The target was a secreted protein from Stenotrophomonas, possibly one domain of it.

Target sequence: MTGRRLLVLLMLLWPGVLLAEQTAQMSAAYQPDTGRKDIDAGLVDINYYVERHPDAFVDALHHQSGVARPQLQQWLQQPGRQAADLYLACQLAVIVEQPCQQLLQARDAAGDEGWQAALQAQQIRLDNRQWRALRQAIVRSYQVWARPLPQRLRGG

Starting binder: MIEFKIKDKNKPYSGDIVINKVNGLYLVDGDFDAKDEKEAKKVAKEIKKRFSDKSKVGDIYLDYYEDNDVLVVFFFTSYSAEEIKKRLLKN

All structures and outcomes here were computed predictions, and none was measured.

The first trial mutated binder phenylalanine 75, which grazed target Arg154, to isoleucine. The binder was predicted to grip about as tightly as the starting design, which remained the incumbent. Ile75 made no lasting target contact, suggesting that this position contributed little directly.

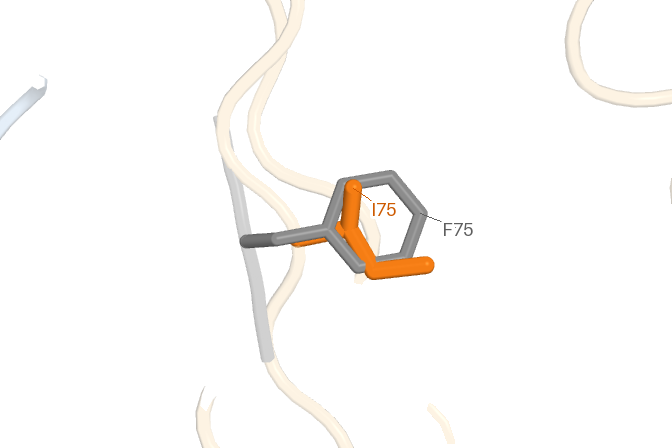
Phenylalanine 75 (gray, overlaid on the new pose) to isoleucine (orange), with no target residues (blue elsewhere) near enough to draw. Only one of the repeated predictions is pictured each time, with dashes for its possible hydrogen bonds; the description keeps to bonds found in a majority of the models.

Trial 2 changed asparagine 20 to glycine, tyrosine 61 to tryptophan and asparagine 68 to glutamine. The originals had contacted, respectively, target Gln136; Asp38 and Arg152; and Arg36 and Asn128. Predicted binding fell sharply. Binder Trp61 and Gln68 kept those partners, while Gly20 lost the hydrogen bond to target Gln136. That loss, or a strand loosened by glycine, may have contributed.

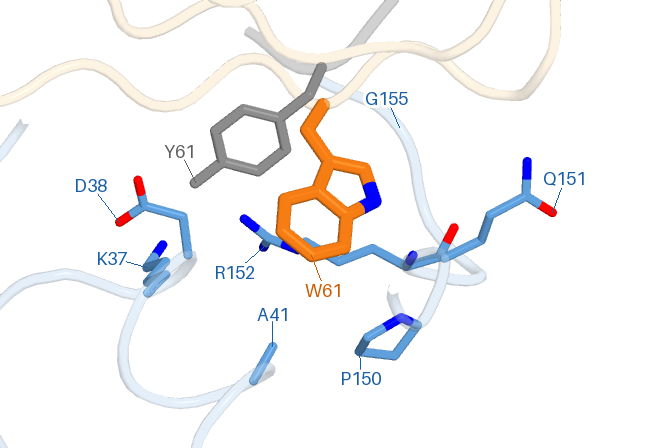
Tyrosine 61 to tryptophan, near target Lys37, Asp38 and Arg152.

Trial 3 changed tyrosine 65 to phenylalanine. The tyrosine had rested against target Arg36 and hydrogen-bonded to the Lys37 backbone. The modelled interface became much weaker, and the binder could not be placed reliably. Since only a hydroxyl was removed, that group probably mattered in this polar patch.

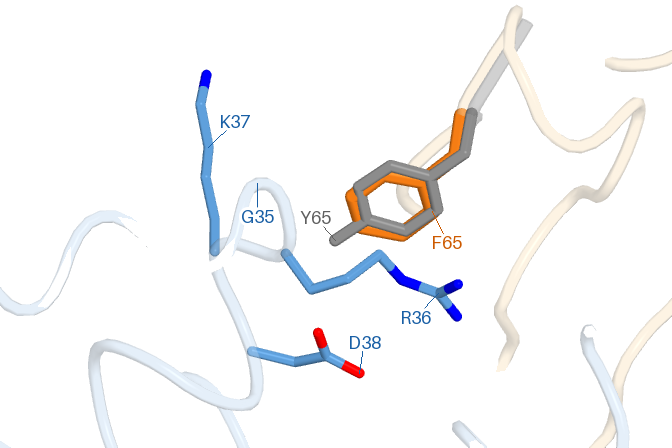
Tyrosine 65 to phenylalanine, near target Arg36, Lys37 and Asp38.

Trial 4 combined aspartate 63 to proline, valine 70 to isoleucine and phenylalanine 75 to valine. On the target, the aspartate had paired with Lys37, the valine had met Asn128 and the phenylalanine had brushed Arg154. The predicted grip was far looser than the incumbent's, with no dependable binding geometry. Proline may have both removed a salt bridge and distorted its strand, although its effect was not isolated.

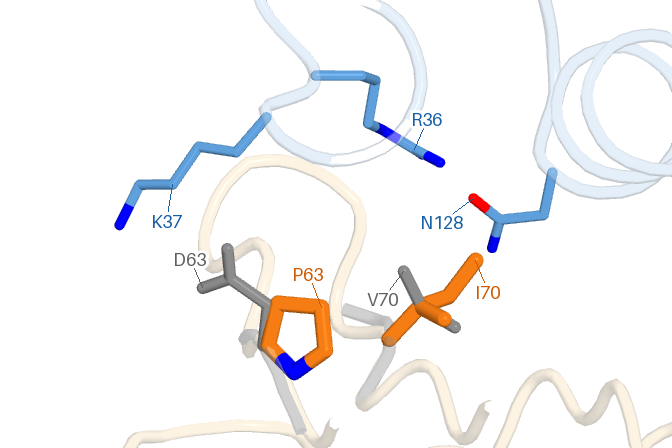
Aspartate 63 to proline and valine 70 to isoleucine, overlaid on the earlier pose near target Arg36, Lys37 and Asn128.

Trial 5 changed aspartate 29 to glycine, aspartate 31 to asparagine and phenylalanine 76 to glutamate. Both aspartates had formed salt bridges with target Arg135, the second also with Arg132, and the phenylalanine had lain against target Leu149 and Arg154. Computed binding dropped steeply, leaving the new contacts uncertain. Lost charge pairing and lost nonpolar packing were both plausible causes.

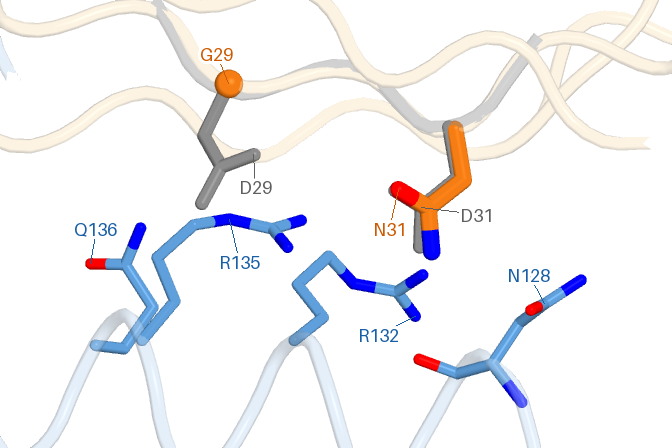
Aspartate 29 to glycine and aspartate 31 to asparagine, overlaid on the earlier pose near target Arg132, Arg135 and Gln136.

Trial 6 changed tyrosine 13 to phenylalanine, valine 22 to phenylalanine and isoleucine 60 to methionine. The tyrosine had no stable target partner, the valine touched target Gln143, and the isoleucine shared a backbone hydrogen bond with target Gly155. The predicted interface became stronger, and all three mutations were kept. Binder Phe22 reached target Val139, Tyr142, Gln143 and Leu149, whereas binder Phe13 and Met60 made little or no contact. The ring's coverage of a partly nonpolar patch was the likeliest explanation, though it was not tested alone.

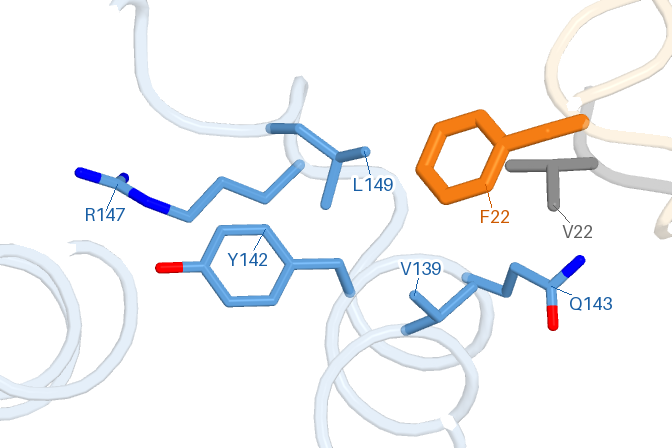
Valine 22 to phenylalanine, near target Val139, Tyr142, Gln143 and Leu149.

Trial 7 mutated valine 18, then touching target Gln136, to leucine. The binder was predicted to hold more tightly and became the incumbent. Its Leu18 lay against both target Arg132 and Gln136, so the longer side chain probably spanned these neighbouring helical turns better.

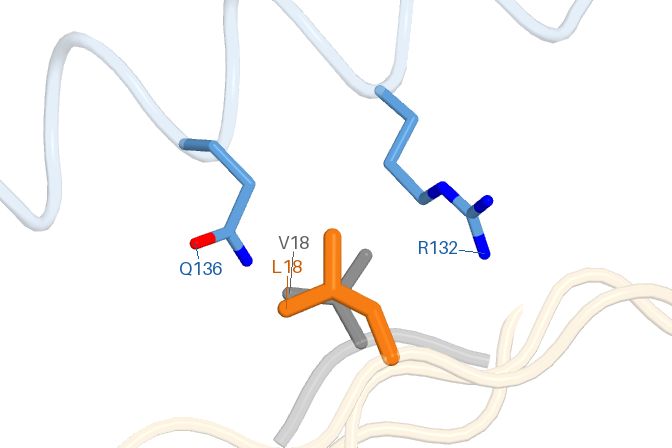
Valine 18 to leucine, near target Arg132 and Gln136.

Trial 8 changed leucine 18 to valine, phenylalanine 22 to valine and tyrosine 64 to tryptophan. The first two had covered the target patches just described, while the tyrosine had no persistent contact. Predicted binding went down. The valines retained only target Gln136 and Gln143, respectively, and binder Trp64 found no partner, consistent with a cost from reduced packing.

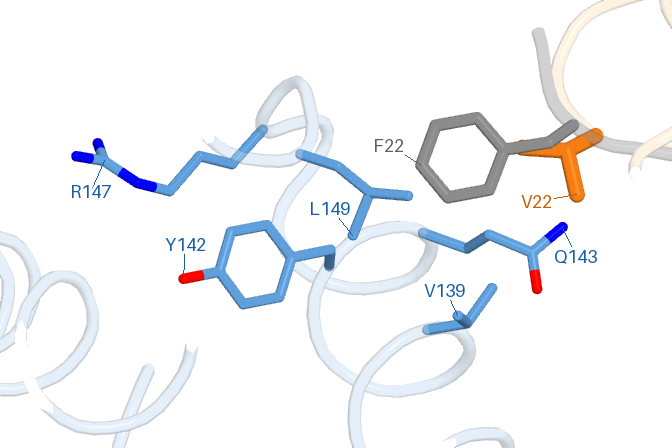
Phenylalanine 22 to valine, near target Val139, Tyr142, Gln143 and Leu149.

Trial 9 combined leucine 18 to glycine, lysine 21 to leucine and methionine 60 to leucine. On the target, the original leucine had covered Arg132 and Gln136, the lysine's backbone had bonded to Gln143, and the methionine had skimmed Arg154 and Gly155. The computed interface weakened. Binder Leu21 kept the backbone bond and Leu60 stayed marginal, but Gly18 scarcely reached target Arg132, making lost packing a likely contributor.

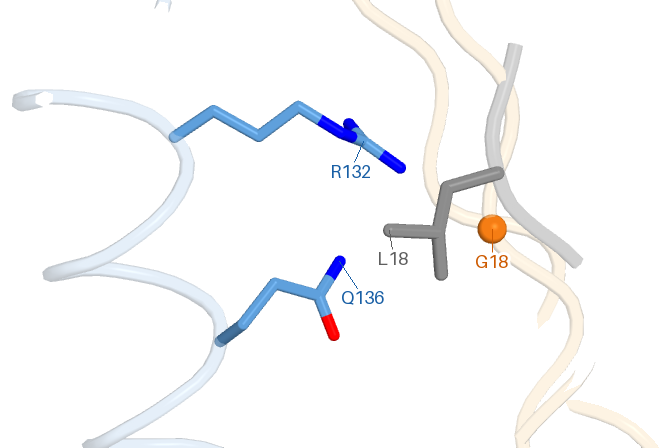
Leucine 18 to glycine, near target Arg132 and Gln136.

Trial 10 changed isoleucine 17 to histidine, valine 72 to isoleucine and phenylalanine 76 to tyrosine. The isoleucine had grazed target Arg132, and the valine target Arg36, Asp38 and Arg135; the phenylalanine had pressed against target Leu149 and Arg154. The binder was expected to grip far more loosely. No reliable complex emerged, so contacts could not explain the result.

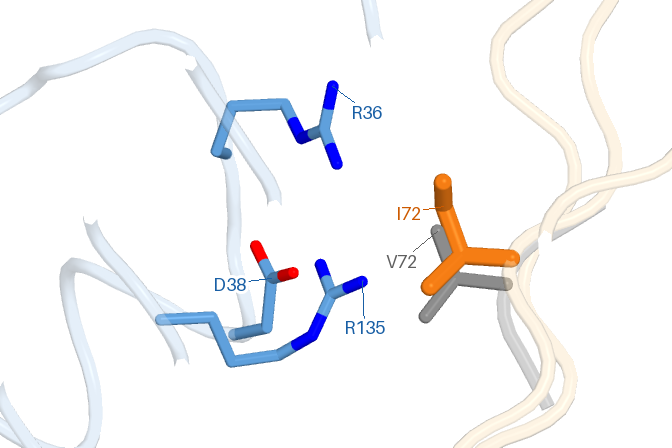
Valine 72 to isoleucine, overlaid on the earlier pose near target Arg36, Asp38 and Arg135.

Trial 11 mutated aspartate 63, the salt-bridge partner of target Lys37, to glycine. Modelled binding declined. Gly63 made no lasting contact, and binder Tyr61 and Tyr65 lost hydrogen bonds to the target's Asp38 backbone. The charge pair probably helped secure this strand, although glycine's flexibility could also have mattered.

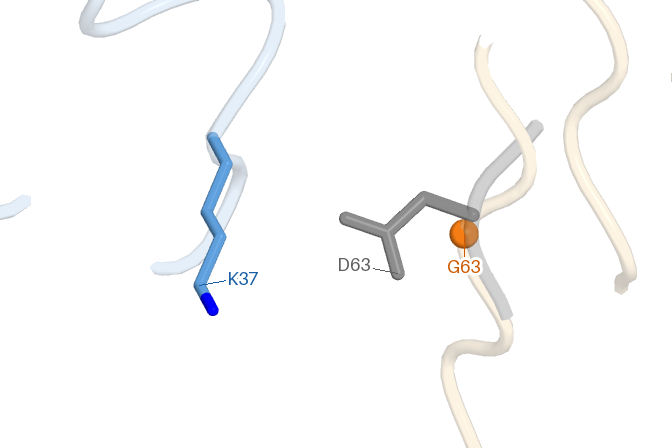
Aspartate 63 to glycine, near target Lys37.

Trial 12 changed leucine 18 to tyrosine, phenylalanine 22 to tryptophan and valine 72 to leucine. The first two had lain along the target's Arg132 to Gln143 helix, and the valine had lightly touched target Arg36, Asp38 and Arg135. The predicted interface became much weaker. Binder Tyr18 hydrogen-bonded to target Arg132 but left Gln136, the tryptophan kept its predecessor's partners, and binder Leu72 met target Asp38 and Arg135. Crowding was possible, but the contacts offered no clear explanation.

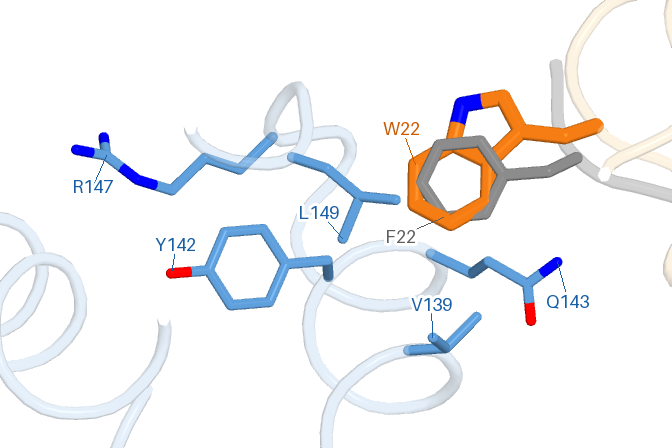
Phenylalanine 22 to tryptophan, near target Val139, Tyr142, Gln143 and Leu149.

Trial 13 changed leucine 27 to tyrosine, aspartate 31 to leucine and lysine 85 to glutamate. The leucine had touched target Val139, the aspartate had paired with target Arg135, and the lysine had no regular target partner. The binder was predicted to grip more tightly and replaced the incumbent. Its Tyr27 added contact with target Gln136 and a hydrogen bond to the Leu153 backbone, while its Leu31 settled against target Asn128, Arg129 and Arg132. Binder Glu85 stayed out of contact, but binder Glu3 and Asp16 gained salt bridges to target Arg129. Together, these gains apparently outweighed losses that included binder Tyr65's bond to target Lys37.

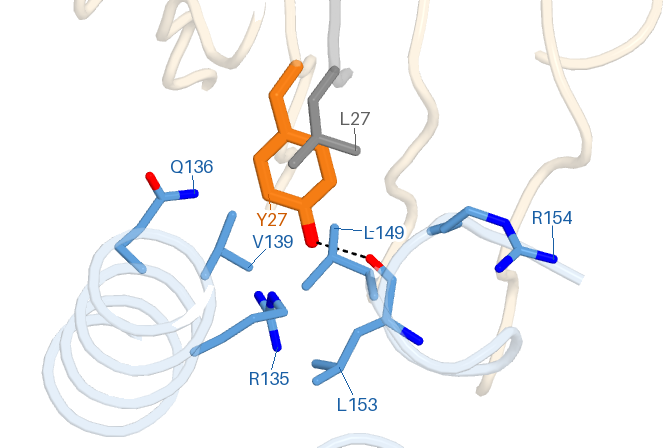
Leucine 27 to tyrosine, near target Gln136, Val139 and Leu153.

Trial 14 combined isoleucine 17 to glutamate, tyrosine 27 to methionine and phenylalanine 75 to histidine. The tyrosine had engaged target Gln136, Val139 and Leu153, while the others had brushed target Arg132 and Arg154, respectively. Predicted binding fell greatly, and the binder's placement was uncertain. Losing the tyrosine's contacts may have contributed, as may placing polar groups at formerly hydrophobic strand positions.

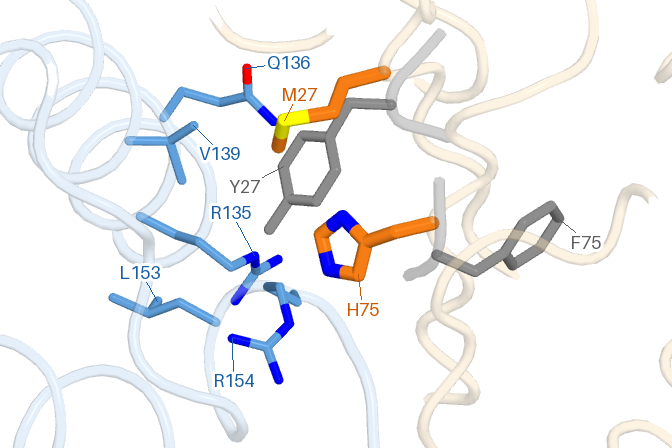
Tyrosine 27 to methionine and phenylalanine 75 to histidine, overlaid on the earlier pose near target Gln136, Val139, Leu153 and Arg154.

Trial 15 changed phenylalanine 22 to tryptophan, aspartate 63 to histidine and aspartate 67 to leucine. The phenylalanine had covered target Val139, Arg140 and Gln143, the first aspartate had paired with target Lys37, and the second's backbone had bonded to target Arg125. The modelled interface became far weaker, with no trustworthy arrangement of the chains. An oversized ring or a lost salt bridge would each have fitted earlier trials, but their effects could not be separated.

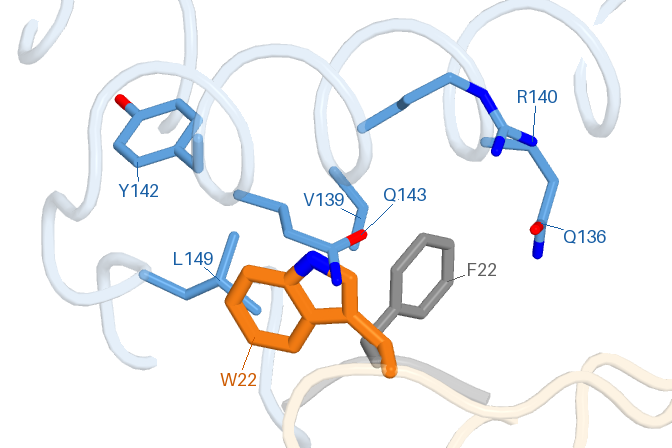
Phenylalanine 22 to tryptophan, overlaid on the earlier pose near target Val139, Arg140 and Gln143.

The best design was that of trial 13, which also carried the mutations of trials 6 and 7. It had a confidently modelled interface and was predicted to bind far better than the start.

Final binder: MIEFKIKDKNKPFSGDILINKFNGLYYVDGLFDAKDEKEAKKVAKEIKKRFSDKSKVGDMYLDYYEDNDVLVVFFFTSYSAEEIEKRLLKN

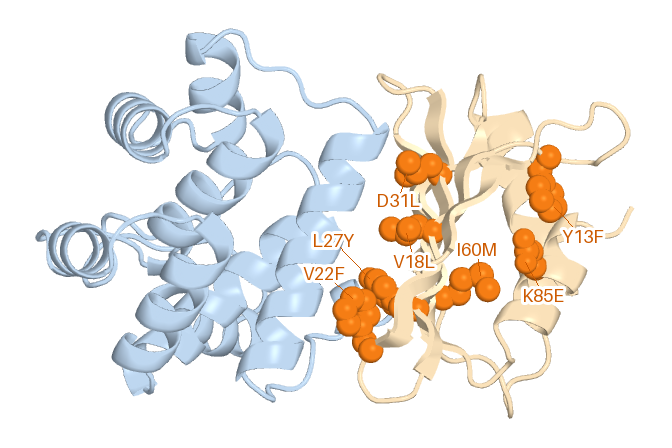
The final complex, with the target pale blue, the binder pale orange and side chains differing from the start as orange spheres.

Overall, the predictions favored a binder sheet combining fitted nonpolar side chains with acids facing the target's basic residues. Along the target's Asn128 to Gln143 helix, they favored binder Leu18, Phe22, Tyr27 and Leu31, although only Leu18 was tested alone. Binder Glu3, Asp16 and Asp29 supplied charge partners for target Arg129, Arg132 and Arg135. Near target Arg36 and Lys37, single mutations supported keeping the binder's acidic Asp63 and hydroxyl-bearing Tyr65, while binder Phe74 and Phe76 provided aromatic packing around target Leu149 to Gly155. The predictions disfavored designs with glycine or proline at contacting strand positions, tryptophan at binder position 22, or more polar replacements at binder positions 17, 75 and 76, though most of that evidence came from combined mutations.